Mutating a minibinder against a Bacteroidota nucleotidyltransferase

A leucine on one of the target's helices sat at the center of this binding site, with an arginine next to it and tyrosines farther along. The target was a nucleotidyltransferase from Bacteroidota, possibly a single domain of it, and the binder was an 86-residue helical miniprotein. All structures and outcomes described here were computer predictions, not measurements.

Target sequence: MPALLTKEIIFKKLESNKSRLVDFGVQEIGLFGSYVNNQATEKSDIDLLVDFQKDKKTLRNYLRIVYFLEDLFDKKVELITKQSLSKHIGPHILKSVEYVSIAD

Starting binder: SYQREFLRLLRQFASAVKSGDEERRNAVLERMLDLPVESEAIPKLIRALSAYDPRKPEDREFLEKAAENLSEDSTDEEIERKVLRR

Here is the predicted structure of the unmutated complex.
């Protein structure tokens, strides 16, 4: 049976794994793009915005998190860091993103 | 900026692939993985390089395009357009 991957399911899975996300150094994670707007199709990638602790911002850690999330959702994940947002696209993403509640 | 260092290491990765030096290829990748995340495009490149399979012609083609078309001063937009789109 195909799972209906919705905004609500994505949030639940992220919340259920927040201790692992904290271990990766994630300070914030949020959903944007087609899933947050309820416009996703079966071919849509999951678009996530992440903010890392300063000392965890390596490409190695980025890959570990991407692979963890792709395994969690069984879908391709587009993971963008807040630190890498462009001045042209960043404001649009920040306006639409909905964050998961994790450790403050 | 560490983007310049990443793109310089990319050329070393490509050279190691061309010479068949698997140990050097892996060593260069390890150096790339320790670099900080500074751009939108570089993480996509590292994802492709970390999954590199020398038996897949599409991976070889990707690497050749990246090594030929990118310089240490390439922008995120150039990386995306010249390498990641196709």
């Amino acid at each position: 049976m195909p799972a209906l991957l919705t905004k609500e399911i994505i949030f639940k899975k992220l919340e259920s794994n927040k201790s692992r996300l904290v271990d990766f150094g994630v300070q914030e994670i949020g959903l944007f793009g087609s899933y947050v707007n309820n416009q996703a199709t079966e071919k849509s990638d999951i678009d996530l915005l992440v903010d890392f602790q300063k000392d965890k911002k390596t490409l190695r850690n980025y890959l570990r998190i991407v692979y963890f999330l792709e395994d969690l959702f069984d879908k391709k994940v587009e993971l963008i860091t807040k630190q890498s947002l462009s001045k042209h696209i960043g404001p649009h993403i920040l306006k639409s993103v909905e964050y998961v509640s994790i450790a403050d | 900026s560490y983007q310049r260092e990443f793109l310089r290491l990319l050329r070393q990765f490509a050279s190691a692939v061309k010479s068949g030096d698997e140990e050097r290829r892996n060593a260069v990748l390890e150096r790339m993985l320790d670099l900080p995340v500074e751009s939108e495009a570089i993480p996509k490149l590292i994802r492709a390089l970390s999954a590199y399979d020398p038996r897949k012609p599409e991976d070889r083609e990707f690497l050749e395009k990246a090594a030929e078309n990118l310089s240490e001063d390439s922008t995120d937009e150039e990386i995306e357009r010249k390498v990641l789109r196709r």

At the start, binder residues F6, V37, I42, P43 and I46 surrounded that leucine, the target's L59. The binder's E30 and D34, on helix 2, formed salt bridges with the target's R60. On helix 3, the binder's R47 paired with the target's E70. Each mutant was made from the current lead, the best design so far, and compared with it.

Mutant 1. L35I, V37L and E38N together were computed to be strongly unfavorable. All three lay in the loop between binder helices 2 and 3. L35 had made a backbone hydrogen bond with the target's L59, and V37 had made one with K57 while resting against T58, L59 and T81. E38 had no stable contact. The mutant had no reliable binding pose, so even conservative changes may have disturbed the loop, though none could be singled out.

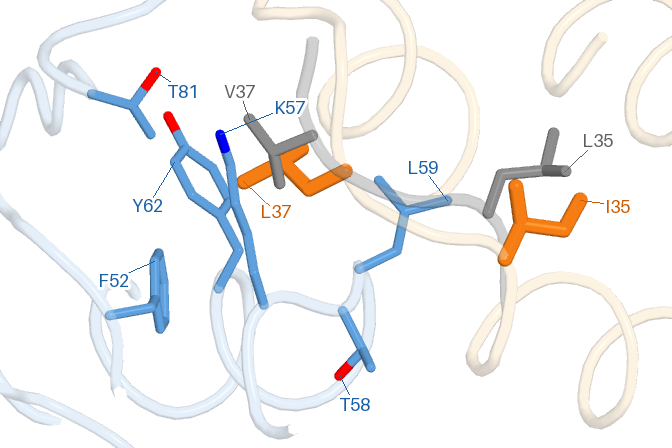
V37L and L35I near target residues K57, T58, L59 and T81, with old side chains in gray, new ones in orange and the target's residues in blue. In every panel, a dashed line is a polar contact in that particular model; the discussion ignores those that don't recur across predictions.

Mutant 2. Combining P36Y, I46S and S50V was also computed to be strongly unfavorable. The binder's loop residue P36 had only grazed the target's K57, T58 and L59. On helix 3, I46 had lain against the target's L59 and L63, and S50 had hydrogen-bonded to Y67. No pose could be assigned with confidence. Possible causes included a looser loop without its proline and a polar serine facing two leucines.

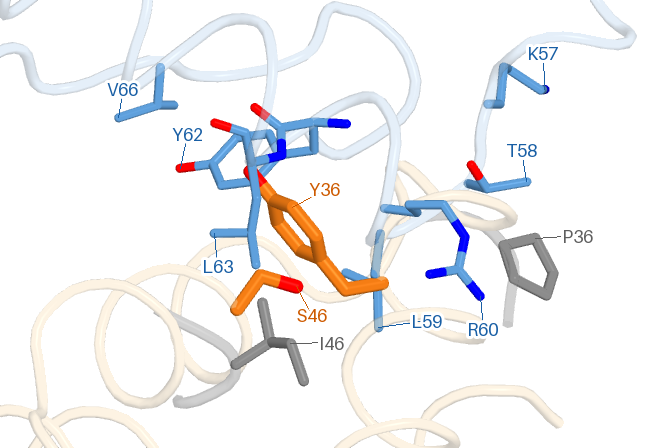
P36Y and I46S near target residues K57, T58, L59 and L63, with the mutant overlaid on the earlier pose.

Mutant 3. L10F, L33K and E38D were computed to be highly unfavorable as a set, and left the pose uncertain. Of the three binder residues, only L33 on helix 2 had held steady contact, bonding through its backbone to the target's L59 and R60 and leaning on R60. A lysine there might have been repelled by the arginine, although L10F on helix 1 could also have upset the binder's own packing.

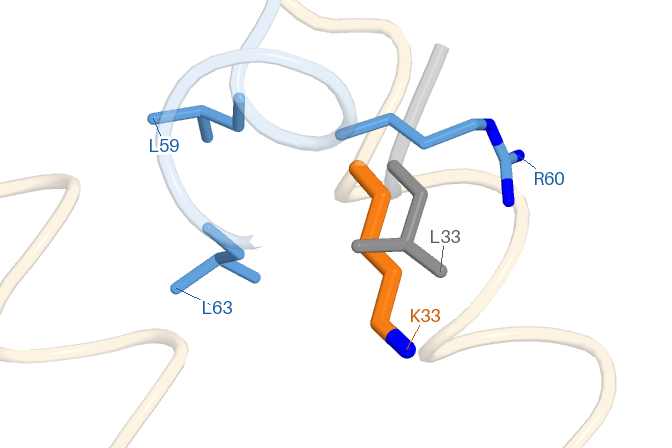
L33K beside target residues L59, R60 and L63.

Mutant 4. The combination of F6I, E30D and R47A was computed to be strongly unfavorable. The binder's F6 had touched the target's L59, and E30 had paired with R60. R47 had stretched across the target's L63 and V66, forming a salt bridge with E70 and a hydrogen bond to the backbone of V77. Alanine could offer neither polar interaction, and the other replacements were also smaller. No dependable pose remained to show which loss mattered most.

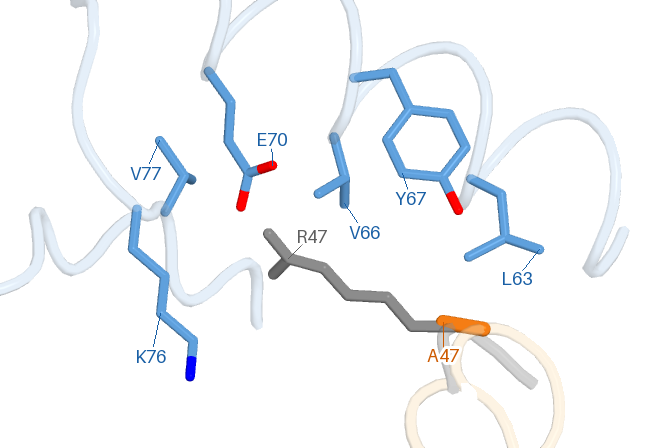
R47A with target residues L63, V66, E70 and V77.

Mutant 5. On its own, L33E was computed to be strongly unfavorable, with no credible pose. A glutamate might have seemed a good partner for the target's R60. However, the binder's L33 had packed against that arginine right where the two backbones hydrogen-bonded. A charge there was probably costly to shield from water, which would also fit the result with lysine. The starting design remained the current lead.

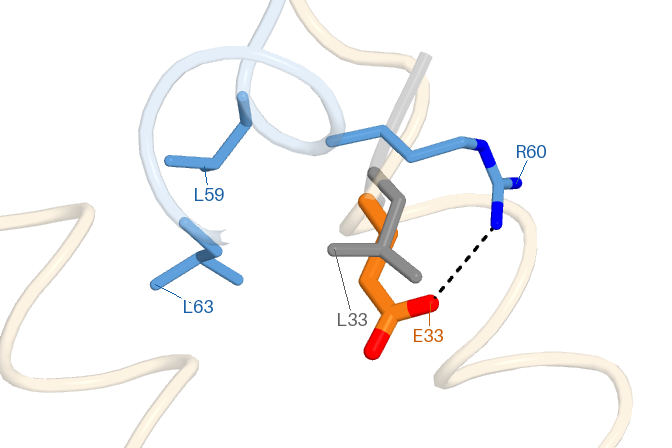
L33E beside target residues L59, R60 and L63.

Mutant 6. I46A, on binder helix 3, was computed to be favorable. Isoleucine had contacted the target's L59 and L63, whereas alanine reached only L59. The binder's V37 traded the target's T58 for Y62, and the hydrogen bonds from binder R47 to target V77 and from binder S50 to target Y67 disappeared. These contacts did not explain the gain, but a smaller nonpolar side chain may have let the helix settle more comfortably. I46A was carried forward in the new lead.

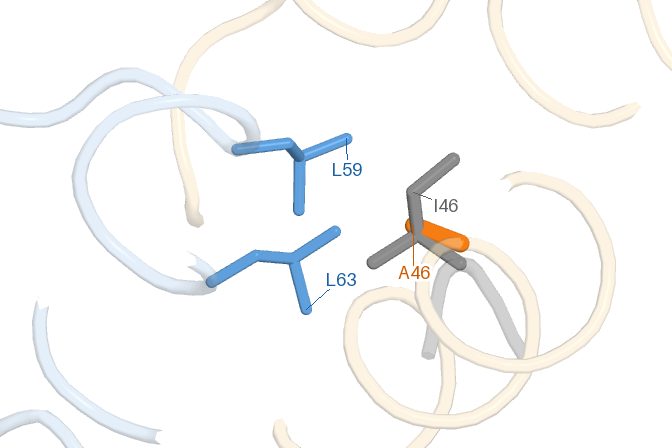
I46A facing target residues L59 and L63.

Mutant 7. K44R, also on helix 3, was computed to be unfavorable. Lysine had formed a salt bridge with E78 on a target strand, but arginine hardly reached it. The binder's V37 also moved from the target's Y62 back to T58, while R47 recovered its bond to the target's V77. Keeping the charge had not preserved the predicted geometry.

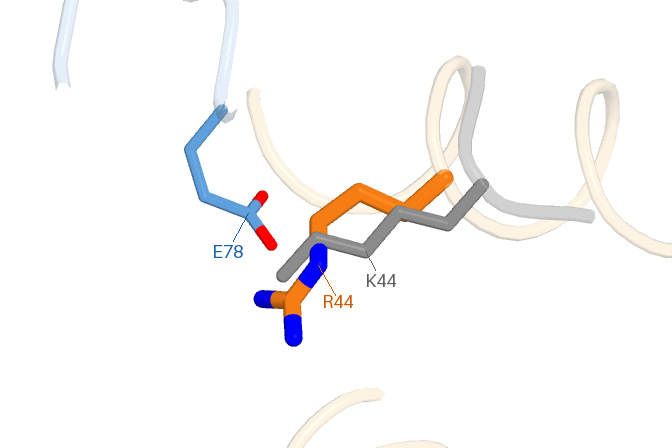
K44R near the target's E78.

Mutant 8. Together, P36S, A46D and R47D were computed to be strongly unfavorable, and no trustworthy pose emerged. The binder's P36 had made only glancing contact, but A46 had rested on the target's L59. In this lead, R47 had lain along the target's L63 and Y67 and paired with E70. The mutations plausibly did harm by placing one carboxylate against a leucine and another near a glutamate.

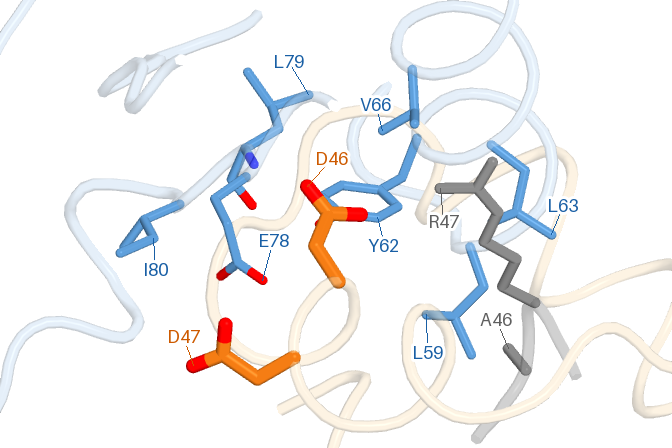
R47D and A46D near target residues L59, Y62, L63 and V66, with the mutant overlaid on the earlier pose.

Mutant 9. K65R was computed to be neutral. This position on binder helix 4 had no lasting contact with the target as either lysine or arginine, consistent with the lack of effect. The mutation was not kept.

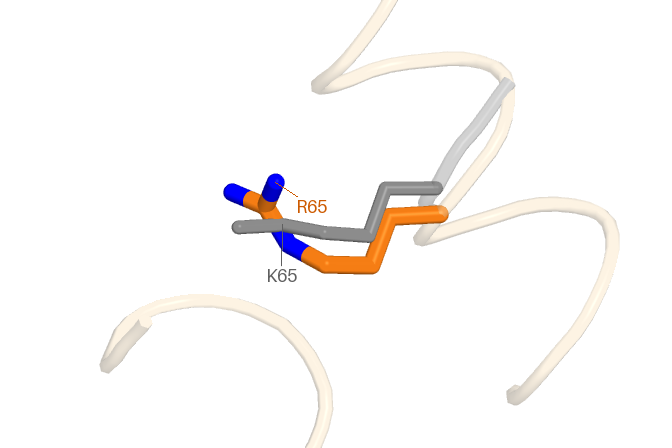
K65R, with no target residue close enough to be drawn.

Mutant 10. For P43V, the change was computed to be unfavorable. Proline on binder helix 3 had touched the target's L59 and Y62, while valine touched only Y62. The binder's V37 lost the target's T81, although S50 regained its hydrogen bond to Y67. Valine branches close to the backbone and may have fitted this helical position awkwardly.

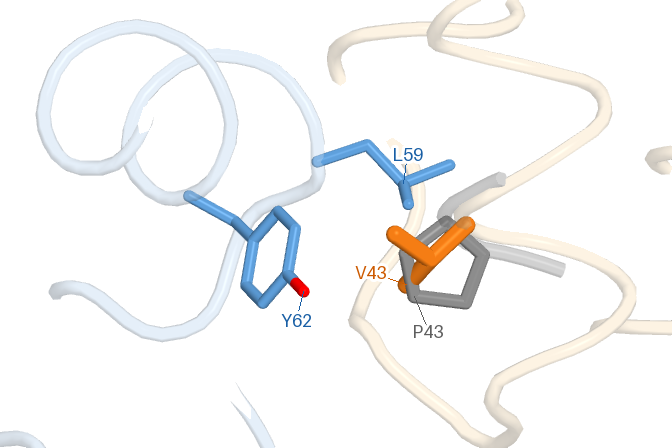
P43V beside target residues L59 and Y62.

Mutant 11. The loop mutations V37M, E38R and S39G were computed to be unfavorable overall. Methionine kept valine's backbone bond to the target's K57 and its packing with L59, Y62 and T81, and added packing with K57 and T58. Binder positions 38 and 39 lost their faint contacts around the target's S84. The binder's S50 regained the target's Y67, but L33 lost its backbone bond to L59. The larger side chain or the flexible glycine may have shifted the neighboring backbone.

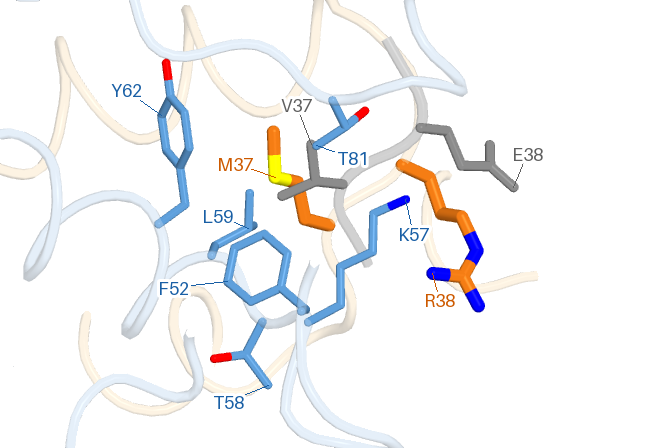
V37M and E38R with target residues K57, T58, L59, Y62 and T81.

Mutant 12. L33D alone was computed to be strongly unfavorable. Where leucine had packed on the target's R60 and bonded to the backbone of L59 and R60, aspartate gave no reliable pose. Both acids had now behaved alike, supporting the inference that this binder position needed a nonpolar side chain.

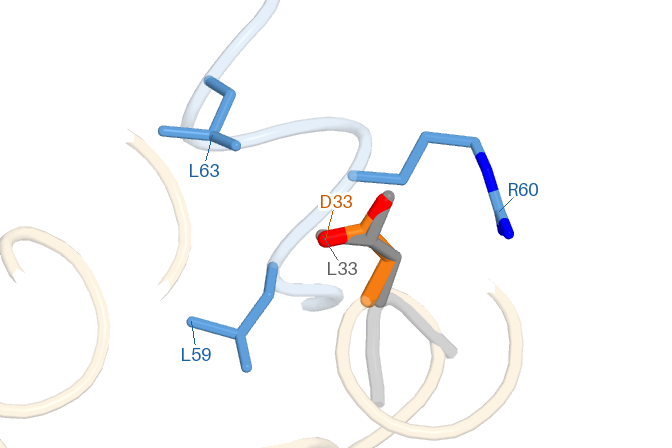
L33D near target residues L59, R60 and L63, with the mutant overlaid on the earlier pose.

Mutant 13. D34E, E40Q and P43A were jointly computed to be favorable. On binder helix 2, E34 kept the salt bridge that aspartate had made with the target's R60. On helix 3, E40 had touched the target's I80 but sat close to the like-charged E78, whereas neutral Q40 hydrogen-bonded to E78. A43 kept the target's Y62 and lost L59, just as valine had, so that loss alone was unlikely to explain mutant 10. Relief of charge repulsion was a plausible benefit, but no mutation was tested separately. All three passed into the new lead.

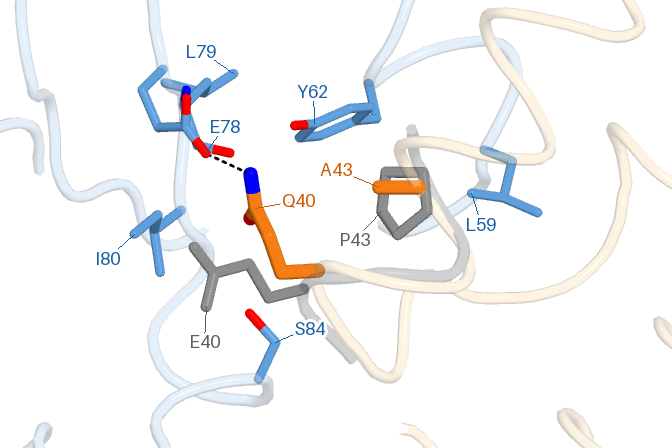
E40Q and P43A with target residues L59, Y62, E78 and I80.

Mutant 14. E30Q, L33W and L35T in combination were computed to be unfavorable. The binder's E30 had held the target's R60 through a salt bridge and a backbone hydrogen bond, while Q30 offered only hydrogen bonding. W33 kept leucine's contacts and reached the target's L63, and T35 kept the backbone bond to L59. The binder's R47 and S50 also gained contacts. The lost charge pair may have outweighed these additions, though tryptophan's bulk or threonine's polarity could have contributed.

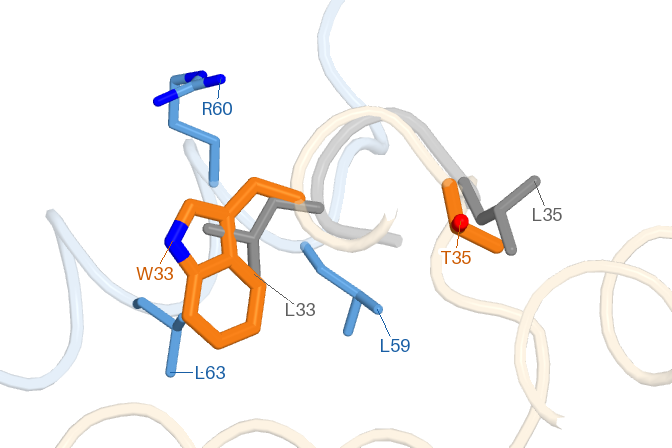
L33W and L35T beside target residues L59, R60 and L63.

Mutant 15. The single mutation A46D was computed to be strongly unfavorable, leaving no convincing pose. The binder's alanine had sat against the target's L59, where a carboxylate would probably be buried without a partner. This suggested that A46D could have sufficed to disrupt mutant 8, and that position 46 needed to be nonpolar as well as compact.

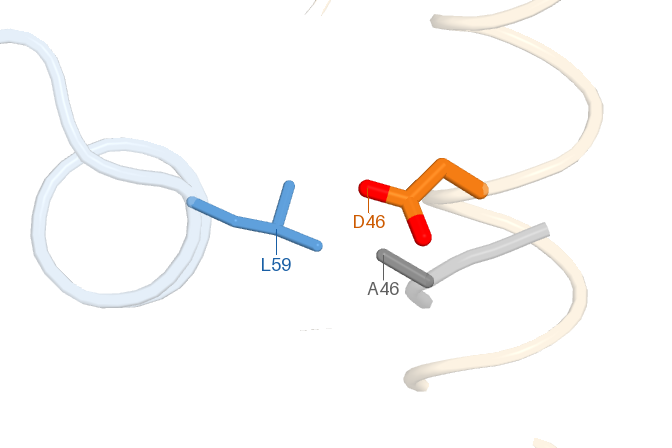
A46D facing the target's L59.

Mutant 16. As a group, L35M, V37Y and K44R were computed to be unfavorable. M35 kept the backbone bond to the target's L59. Y37 retained valine's contacts, packed on the target's K57 and hydrogen-bonded to S84. R44 formed a salt bridge with the target's E78, which lysine had only brushed in this lead, and the binder's Q40 and S50 gained hydrogen bonds to the target's tyrosines. This richer set of contacts did not account for the outcome.

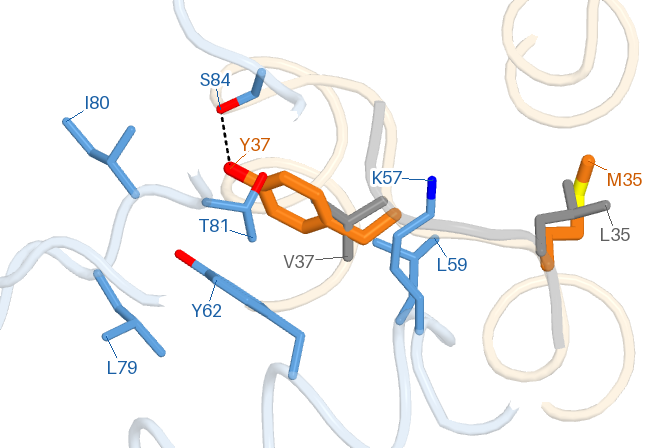
V37Y and L35M with target residues K57, L59, Y62, T81 and S84.

Mutant 17. E30K, E34Q and P36I together were computed to be strongly unfavorable. The binder's E30 and E34 had both paired with the target's R60, and P36 had skimmed the neighboring residues. The mutant adopted a different pose, in which none of these positions held steady contact. Reversing one charge and neutralizing the other probably removed the attraction to R60, although the loop mutation may have played a part.

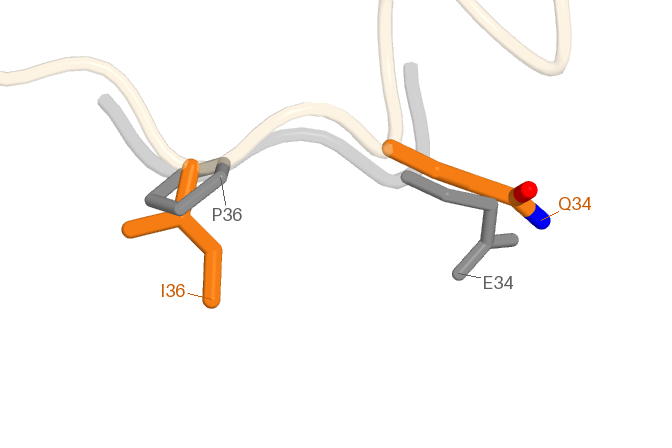
P36I and E34Q, with the old binder overlaid on the new pose and no target residue close enough to be drawn.

Mutant 18. The set E30P, L33I and L35V was computed to be highly unfavorable. The binder's I33 and V35 kept their backbone bonds and added packing on the target's L59, with I33 also reaching L63. V37 traded the target's T81 for T58, and R47 and S50 regained their original hydrogen bonds. P30, however, lost glutamate's hold on the target's R60. Proline may also have distorted binder helix 2, since it lacks the backbone NH that a helix normally uses.

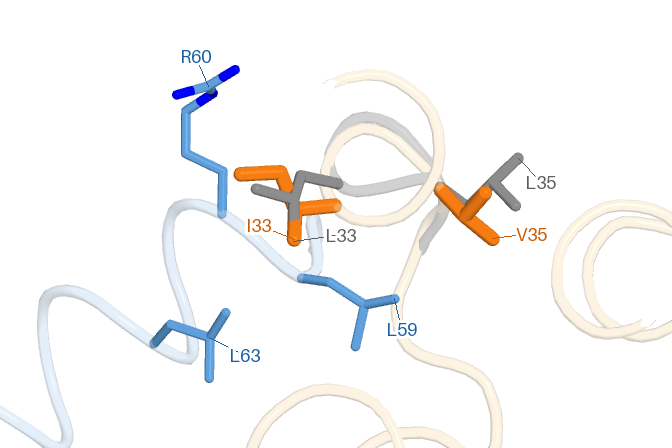
L33I and L35V beside target residues L59, R60 and L63.

The best design overall was mutant 13, carrying D34E, E40Q, P43A and I46A. It had a confidently predicted interface and was computed to be much more favorable than the starting binder.

Final binder: SYQREFLRLLRQFASAVKSGDEERRNAVLERMLELPVESQAIAKLARALSAYDPRKPEDREFLEKAAENLSEDSTDEEIERKVLRR

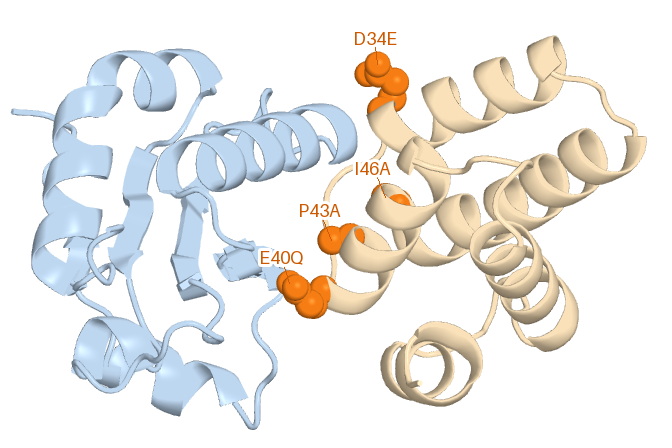
The final complex, with the target in pale blue, the binder in pale orange and the side chains that differ from the start as orange spheres.

Taken together, the predictions favored a close nonpolar fit around the target's L59 and Y62, supplied by binder residues F6, V37, I42, A43 and A46. Alanine outperformed isoleucine at position 46, the only gain traced to a single mutation. The leading design also kept L33, L35 and V37, whose backbones bonded to the target's K57, L59 and R60. Around this center, the predictions favored acids at binder positions 30 and 34 for the target's R60, a neutral glutamine at 40 for E78, and arginine at 47 for E70, although these were only varied alongside other mutations.

The clearest things to avoid were acids at binder positions 33 and 46. K44R and P43V were also unfavorable alone, and every combination that removed E30 or replaced V37 with a larger residue fell behind. Additional contacts were a poor guide, since several unfavorable mutants gained them. The predictions favored preserving the backbone pairing, keeping charge out of the nonpolar center and matching the charges at its edge.